A valine on a strand of the target, with both its side chain and its backbone within a binder's reach, marks this site on a cupin domain-containing protein from Marinomonas primoryensis. The binder is a helical minibinder of 63 residues. All structures and binding changes here come from a computer model that assesses predicted interfaces, and none has been measured.

Target sequence: MMIEIVKINLKDSKKSLHNLDWNDHTNNNRSGAQINTLYENGDKSIALVRFNPGAEAKPHIHNGFESIFVIEGSYQDEFGRHIEGDLIIYPNNSVHSWSSQEGALLYVVWGGIVESID

Starting binder: QPYEPPGNYSPTIRKLHRVAARRLSPDNMAEFERLVAEIVAAGGEDPDREVIRLASESVVREQ

Here is the predicted structure of the unmutated complex.
């Protein structure tokens, strides 16, 4: 029996990661973001996320943890500025907004659904 | 008795009261409201940012 695994070299952040198939990841709560979903099971998922310069999101709540590794660039939220090489873990029920002046490339694991505050 | 937030609270801060009210115990909600009033009264650079952080910390600590 063979299983399918996903293997991505995150140090290969230049052209090869940017040349993946990127889908729009915008809605009424966020702009300037694209996504490439690597794994999805119920409300849990793993993806690469790309922010254009000027990307931003209004406040939202995590209905499960969110783990972000910054592959390239930076973003900031109410907890600080997060730069290449940072691993940031937002526990269940955490709330933040964010913005990215220069853009970013992120590796993201969601333990649950992200919900806008409205 | 429900407290109506002061009229000078931003839309973001008002929405965060709703988030907090659904998730915090009455005692922790009262403390949240007191701290929000202090943040707004202090007139800092970005009250919304501080209240977002406060709400996040409060809700996470609750559960």
């Amino acid at each position: 029996m063979m299983i399918e695994i996903v293997k991505i070299n995150l140090k290969d952040s230049k052209k090869s990661l940017h040349n993946l198939d990127w889908n729009d990841h915008t809605n009424n709560n966020r702009s300037g973001a694209q996504i490439n979903t690597l794994y999805e099971n119920g409300d849990k998922s793993i993806a690469l996320v790309r922010f254009n310069p000027g990307a931003e999101a209004k406040p939202h709540i995590h209905n499960g943890f969110e783990s972000i590794f910054v592959i390239e660039g930076s973003y900031q939220d109410e907890f600080g500025r997060h730069i290449e090489g940072d691993l940031i873990i937002y526990p269940n029920n955490s709330v933040h907004s964010w913005s990215s002046q220069e853009g970013a490339l992120l590796y993201v694991v969601w333990g649950g659904i992200v919900e806008s505050i409205d | 008795q429900p407290y109506e937030p002061p009229g000078n609270y931003s839309p973001t801060i008002r929405k965060l009261h709703r988030v907090a009210a659904r998730r915090l115990s009455p005692d922790n909600m009262a403390e949240f409201e007191r701290l929000v009033a202090e943040i707004v009264a202090a007139g800092g650079e970005d009250p919304d940012r501080e209240v977002i952080r406060l709400a996040s910390e409060s809700v996470v600590r609750e559960q």

That valine is target Val95. The binder's third helix runs past it, placing Arg49, Ile52, Arg53, Ser56, Val59 and Val60 along a surface that stretches from target Asp77 to Asn93. From the first helix, Lys15, Val19 and Arg23 meet target Asp118, Ile117 and Ile61, respectively. Every mutation is in the binder, and each candidate is built on and compared with the reference, meaning the best design so far.

The first candidate combines p.Arg23His, p.Arg49His and p.Ser56Phe, and is predicted to impair binding severely. The model cannot place it reliably. In the reference, Arg23 lies against target Ile61, Arg49 hydrogen-bonds to the Asp77 backbone, and Ser56 sits against Ser94 and Val95. A phenyl ring may not fit where a serine does, but the three effects cannot be separated here.

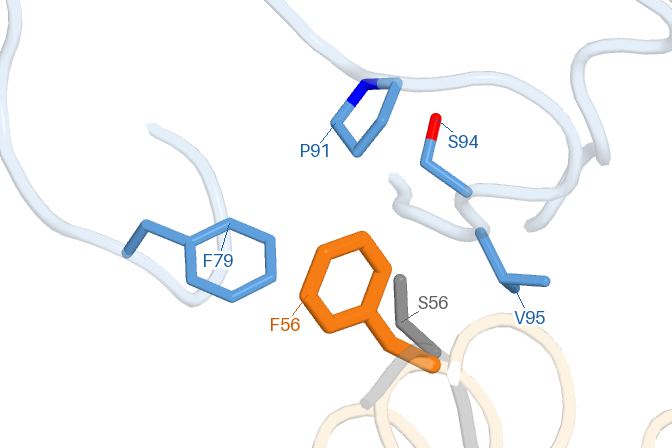
The p.Ser56Phe site with target Phe79, Pro91, Ser94 and Val95; the old side chain is gray, the new one orange and the target's residues blue. These views use one predicted model apiece and draw its polar contacts as dashes; the text counts only contacts that most of the models share.

With p.Ser56Ala alone, predicted binding is again far weaker, and no dependable pose emerges. Ser56 hydrogen-bonds to the backbone of target Val95. Alanine is essentially serine without its hydroxyl, so crowding is an unlikely cause, and the inference is that this hydrogen bond helps anchor the helix.

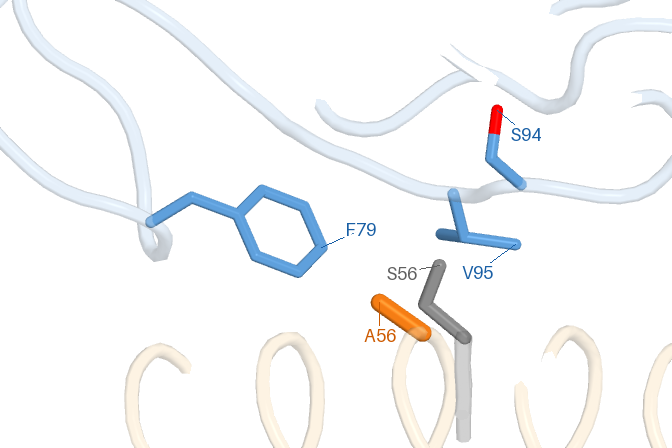
A close-up of p.Ser56Ala beside target Phe79, Ser94 and Val95.

Shortening a first-helix side chain with p.Arg23Ser is predicted to impair binding, and leaves the binder's placement uncertain. Arginine's long aliphatic stem can cover a hydrophobic residue such as target Ile61, while serine is probably too short to get there.

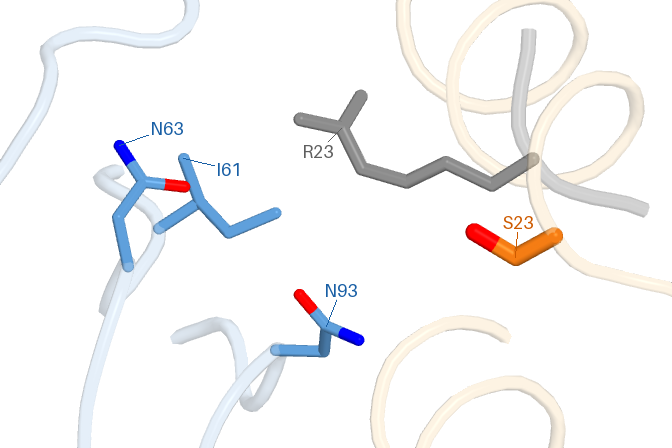
Target Ile61, Asn63 and Asn93 around p.Arg23Ser.

Next comes p.Arg53Gln, which is predicted to impair binding. Arg53 hydrogen-bonds to the backbone of target Glu78 and rests on Phe79. Glutamine can also donate a hydrogen bond, but it is shorter and lacks the positive charge that suits an acidic loop beside an aromatic ring. That explanation is tentative, since the new complex is poorly defined.

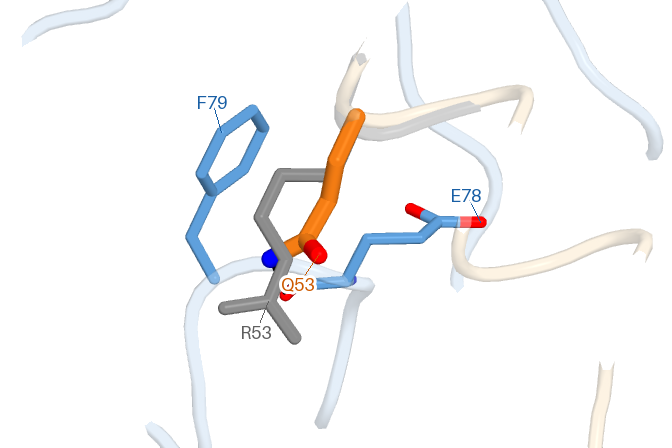
The p.Arg53Gln position next to target Glu78 and Phe79.

The charge reversal p.Arg22Glu leaves predicted binding about the same. Although it is next to Arg23 in the first helix, position 22 makes no lasting contact with the target as either residue.

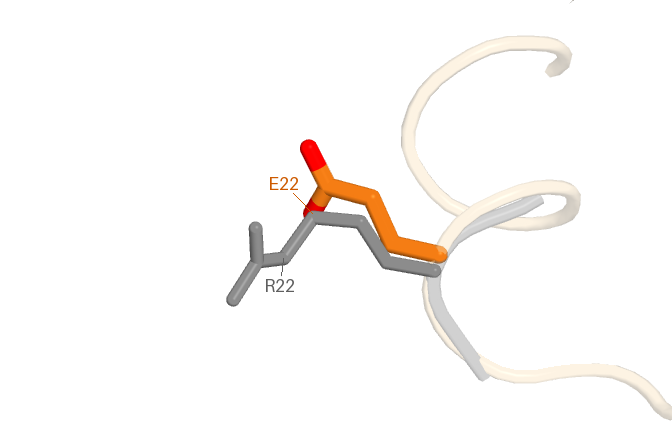
A view of p.Arg22Glu, with no target residue near enough to draw.

For p.Val19Ile, the prediction is impaired binding, without a trustworthy pose. Val19 touches target Ile117, and isoleucine adds just one carbon while keeping the branch next to the backbone. That rigid shape may put the extra bulk in an awkward place, though the contacts cannot confirm it.

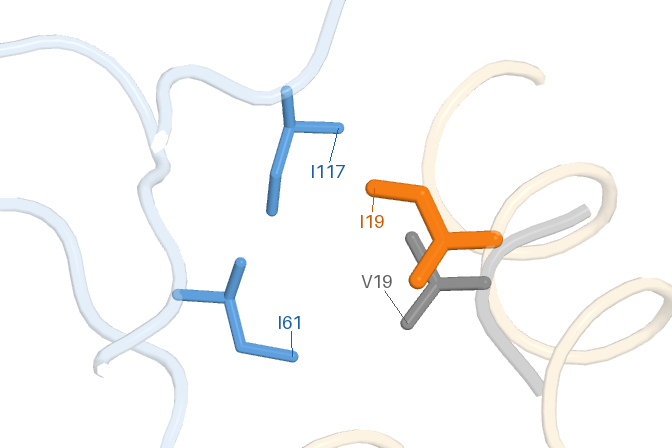
Target Ile61 and Ile117 beside p.Val19Ile.

Together, p.Arg53His, p.Val59Ala and p.Val60Ala are predicted to impair binding greatly, and the model fails to settle on a complex. Arg53 normally holds target Glu78 and Phe79, Val59 touches Asn93, and Val60 covers Pro91, Asn93 and Ser94. Shortening all three plausibly strips away much of the third helix's grip, with each one's share unknown.

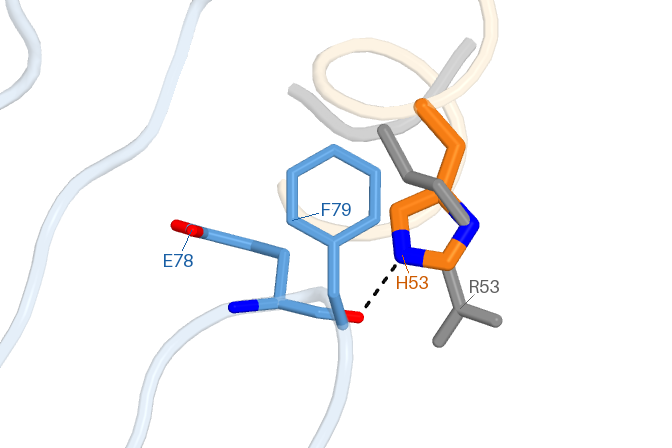
The p.Arg53His mutation with target Glu78 and Phe79.

A large predicted loss of binding follows p.Val60Gln. Valine lays a compact hydrocarbon surface against target Pro91 and the nearby Asn93 and Ser94. Glutamine's position cannot be determined, but a longer side chain with an amide that needs hydrogen-bond partners seems a poor match for a proline ring.

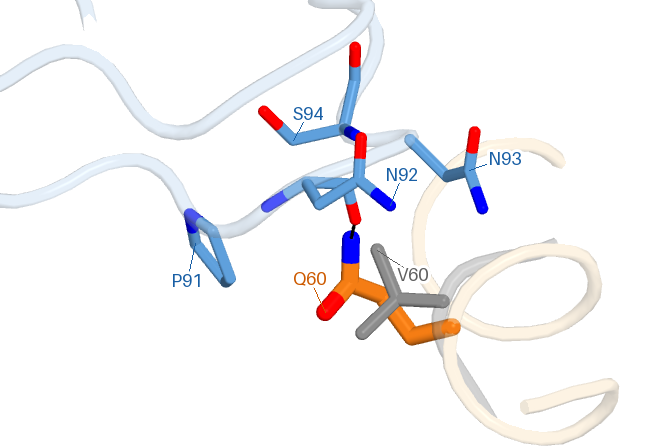
Target Pro91, Asn92, Asn93 and Ser94 around p.Val60Gln.

On its own, p.Arg49His makes no appreciable difference to predicted binding. Histidine stays against target Glu78 but gives up the hydrogen bond to the Asp77 backbone, so that bond appears dispensable. This also suggests that the first candidate suffered mainly from its other mutations.

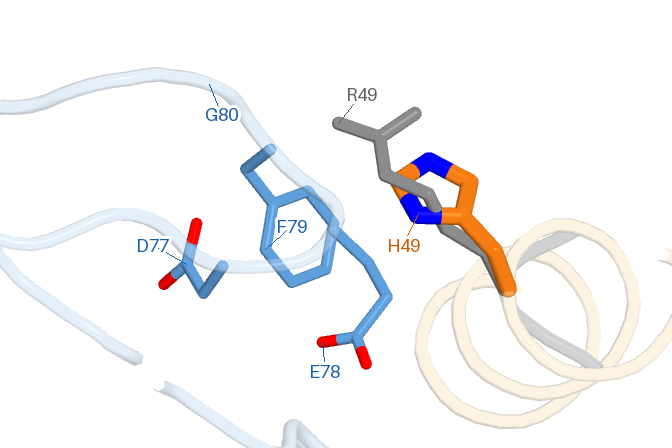
A close-up of p.Arg49His with target Asp77, Glu78, Phe79 and Gly80.

The candidate carrying p.Val19Leu is predicted to improve binding. Where valine reaches only target Ile117, leucine touches both Ile117 and Ile61. Binder Arg23 meanwhile leaves Ile61 and forms a hydrogen bond to target Asn93. Leucine has the same atoms as isoleucine but branches farther out, so shape is the likely difference between them, perhaps helped by leucine's greater liking for helices. This becomes the reference.

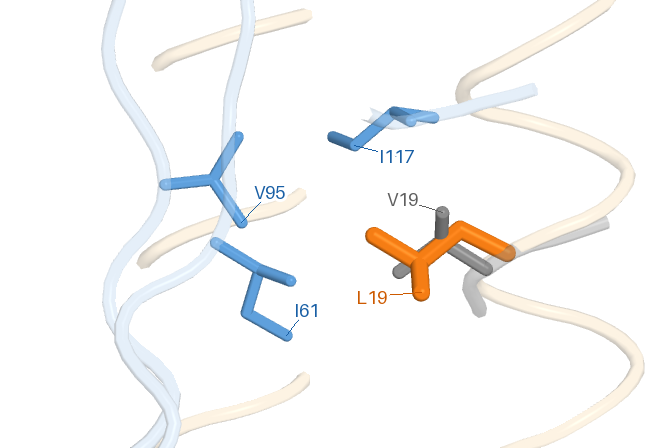
The p.Val19Leu site among target Ile61, Val95 and Ile117.

Predicted binding is essentially unchanged by p.Asn8Ser. This position is in the loop before the first helix, where neither small polar residue engages the target consistently.

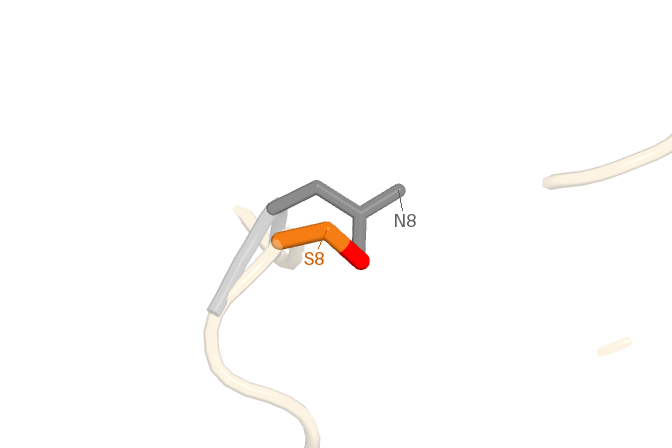
A view of p.Asn8Ser, with no target residue close enough to show.

The combination of p.Arg18His, p.Arg49Asn and p.Gln63Tyr is predicted to impair binding. Position 18 stays clear of the target. Asn49 keeps contact with target Glu78 and loses the Asp77 backbone bond, much as histidine did without penalty. At the binder's C-terminus, Tyr63 leans on target Asn93, which glutamine only grazed. These contacts do not explain the decline.

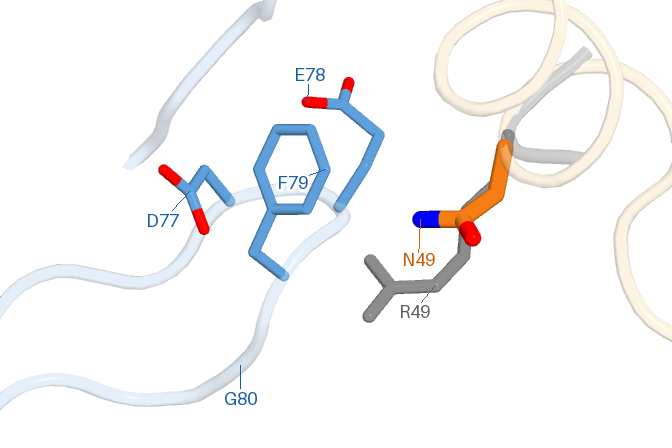
Target Asp77, Glu78, Phe79 and Gly80 near p.Arg49Asn.

Introducing a ring with p.Ile52Phe is predicted to impair binding sharply, and no convincing arrangement is found. In the reference, Ile52 nestles among target Pro59, Glu78, Val95 and His96. With neighbours on several sides, there is probably too little room for a broad, rigid aromatic group.

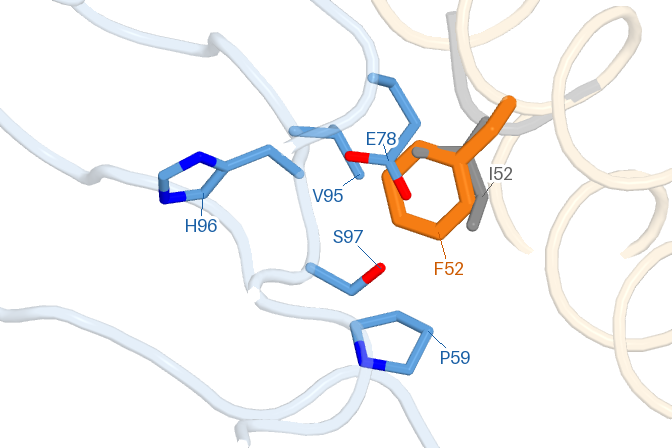
The p.Ile52Phe site with target Pro59, Glu78, Val95, His96 and Ser97.

With p.Gly7Ser, predicted binding holds level. Replacing glycine restricts the backbone somewhat, but this loop position has no persistent target contact before or after.

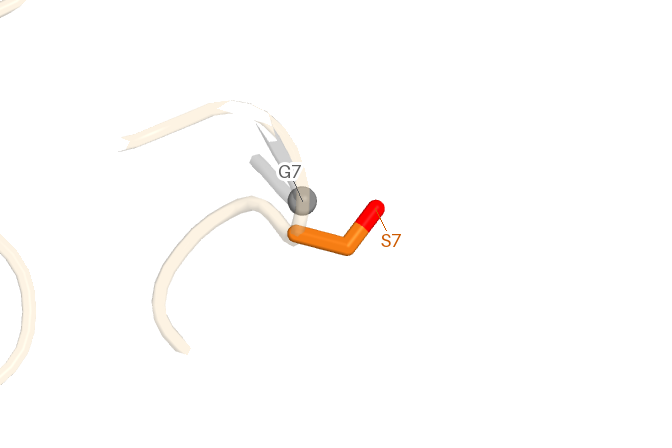
A close-up of p.Gly7Ser, with no target residue within drawing distance.

The mutation p.Val60Leu is predicted to impair binding. Leucine touches the same target residues as valine, namely Pro91, Asn93 and Ser94, and binder Gln63 even gains a hydrogen bond to Asn93. The contacts offer no clear cause, although the longer side chain may fit this surface less snugly.

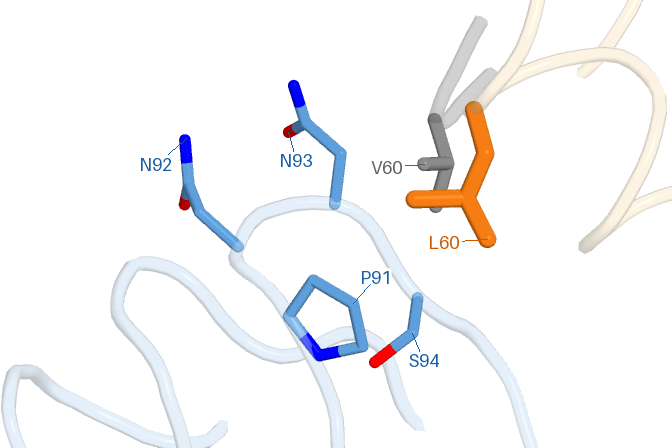
A view of p.Val60Leu against target Pro91, Asn92, Asn93 and Ser94.

One position earlier, p.Val59Leu is predicted to improve binding. Leucine lies on target Asn93 as valine did, and the differences appear around it. Binder Arg23 regains target Ile61 and Ser56 picks up contact with Ser94, while Val60 lets go of Asn93. The longer side chain may help both helices seat better. The reference now carries Leu19 and Leu59.

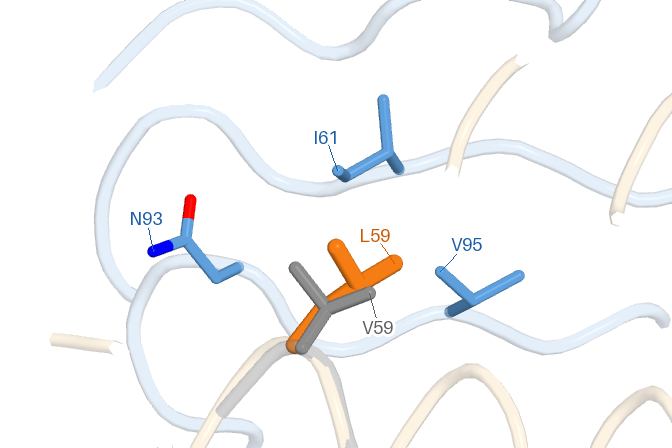
Target Ile61, Asn93 and Val95 beside p.Val59Leu.

Applying p.Leu19Phe, p.Arg53Met and p.Gln63His together is predicted to impair binding. Phe19 still touches target Ile61 and Ile117, and His63 rests on Asn93. Met53 brushes against Glu78, but loses arginine's backbone hydrogen bond and its contact with Phe79. Elsewhere, binder Lys15 comes off Ile117, Arg23 comes off Ile61, and Arg49 loses its Asp77 bond. Removing Arg53 is a reasonable suspect given the glutamine result, but the ring at 19 could also be displacing its neighbours.

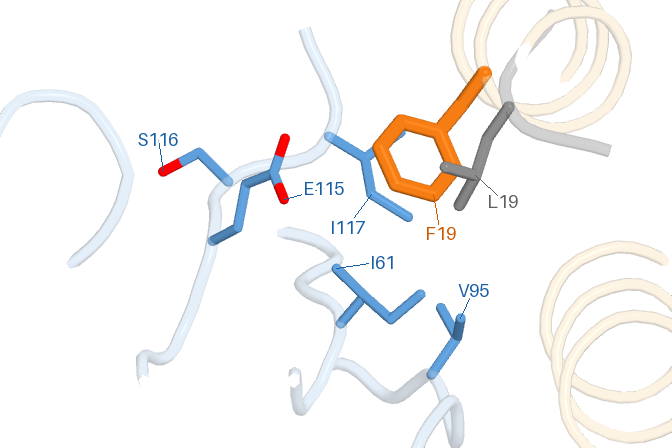
The p.Leu19Phe site with target Ile61, Val95, Glu115, Ser116 and Ile117.

Trimming the side chain with p.Val60Ala is predicted to impair binding. Valine sits firmly on target Pro91 and Ser94, whereas alanine only skims the stretch from Pro91 to Ser94. Since leucine and glutamine also fare worse, this spot seems to need a nonpolar group of about valine's size.

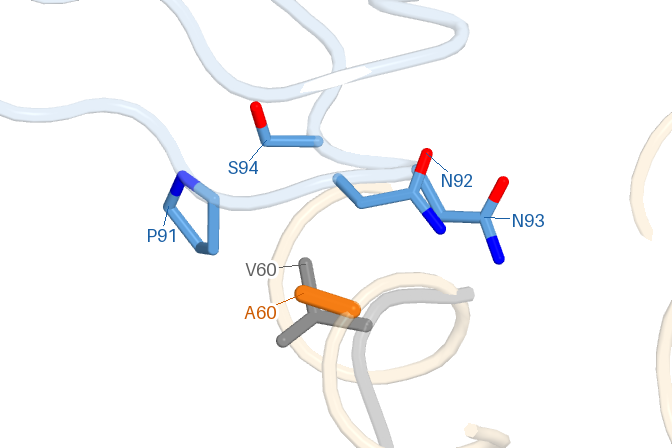
Target Pro91, Asn92, Asn93 and Ser94 next to p.Val60Ala.

The set of p.Val36Ala, p.Arg49Ala and p.Ser58Thr is predicted to improve binding. Position 36 in the second helix and position 58 in the third have no stable target contact either way. Ala49 hardly reaches target Glu78 and gives up arginine's hydrogen bonds to the Asp77 and Glu78 backbones, and binder Ile52 loses contact with His96. Lost contacts do not account for a gain. An effect on the binder's own fold is possible, but no single mutation can be credited. All three are carried forward.

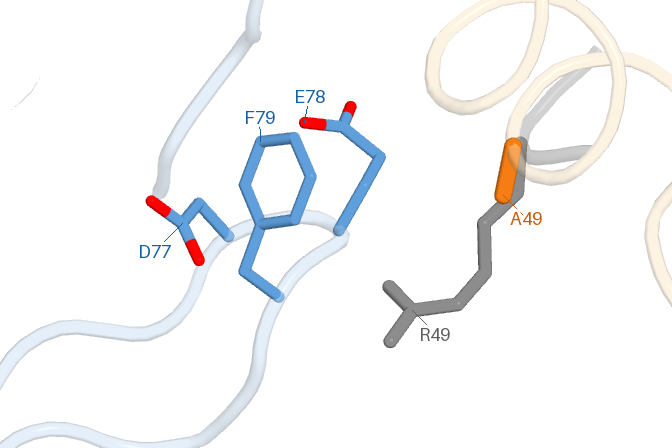
A close-up of p.Arg49Ala with target Asp77, Glu78 and Phe79.

That reference is the best design overall, with p.Val19Leu, p.Val36Ala, p.Arg49Ala, p.Ser58Thr and p.Val59Leu. Its interface is modelled with confidence, and it is predicted to bind far better than the starting design.

Final binder: QPYEPPGNYSPTIRKLHRLAARRLSPDNMAEFERLAAEIVAAGGEDPDAEVIRLASETLVREQ

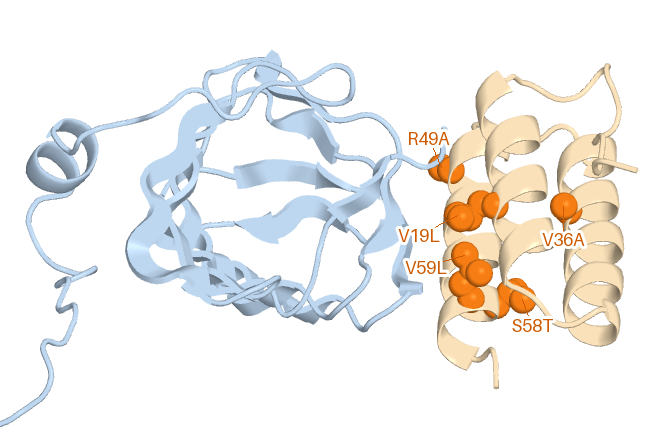
The whole final complex, with the target pale blue, the binder pale orange and the side chains that differ from the start as orange spheres.

For this target, the predictions favor a closely fitted third helix. They call for serine at binder position 56 to hydrogen-bond to the target Val95 backbone, isoleucine at 52 to fit among Pro59, Glu78 and Val95, and arginine at 53 to engage Glu78 and Phe79. Toward the end of that helix, they prefer leucine at 59 over target Asn93 and a compact valine at 60 against Pro91 and Ser94.

On the first helix, they favor leucine at 19 spanning target Ile61 and Ile117, and a long, positive side chain at 23. In the final model, Arg23 covers Ile61, hydrogen-bonds to Asn63 and Asn93, and forms a salt bridge with Glu115. Binder Lys15 and Leu16 also touch target Ile117, and Lys15 pairs with Asp118, though neither was varied.

The predictions argue against removing the hydroxyl at 56, putting an aromatic ring at 52, shortening the arginines at 23 and 53, using isoleucine at 19, or making position 60 smaller, larger or polar. Position 49 does not appear to need its arginine, and positions 7, 8 and 22 tolerate the substitutions tried.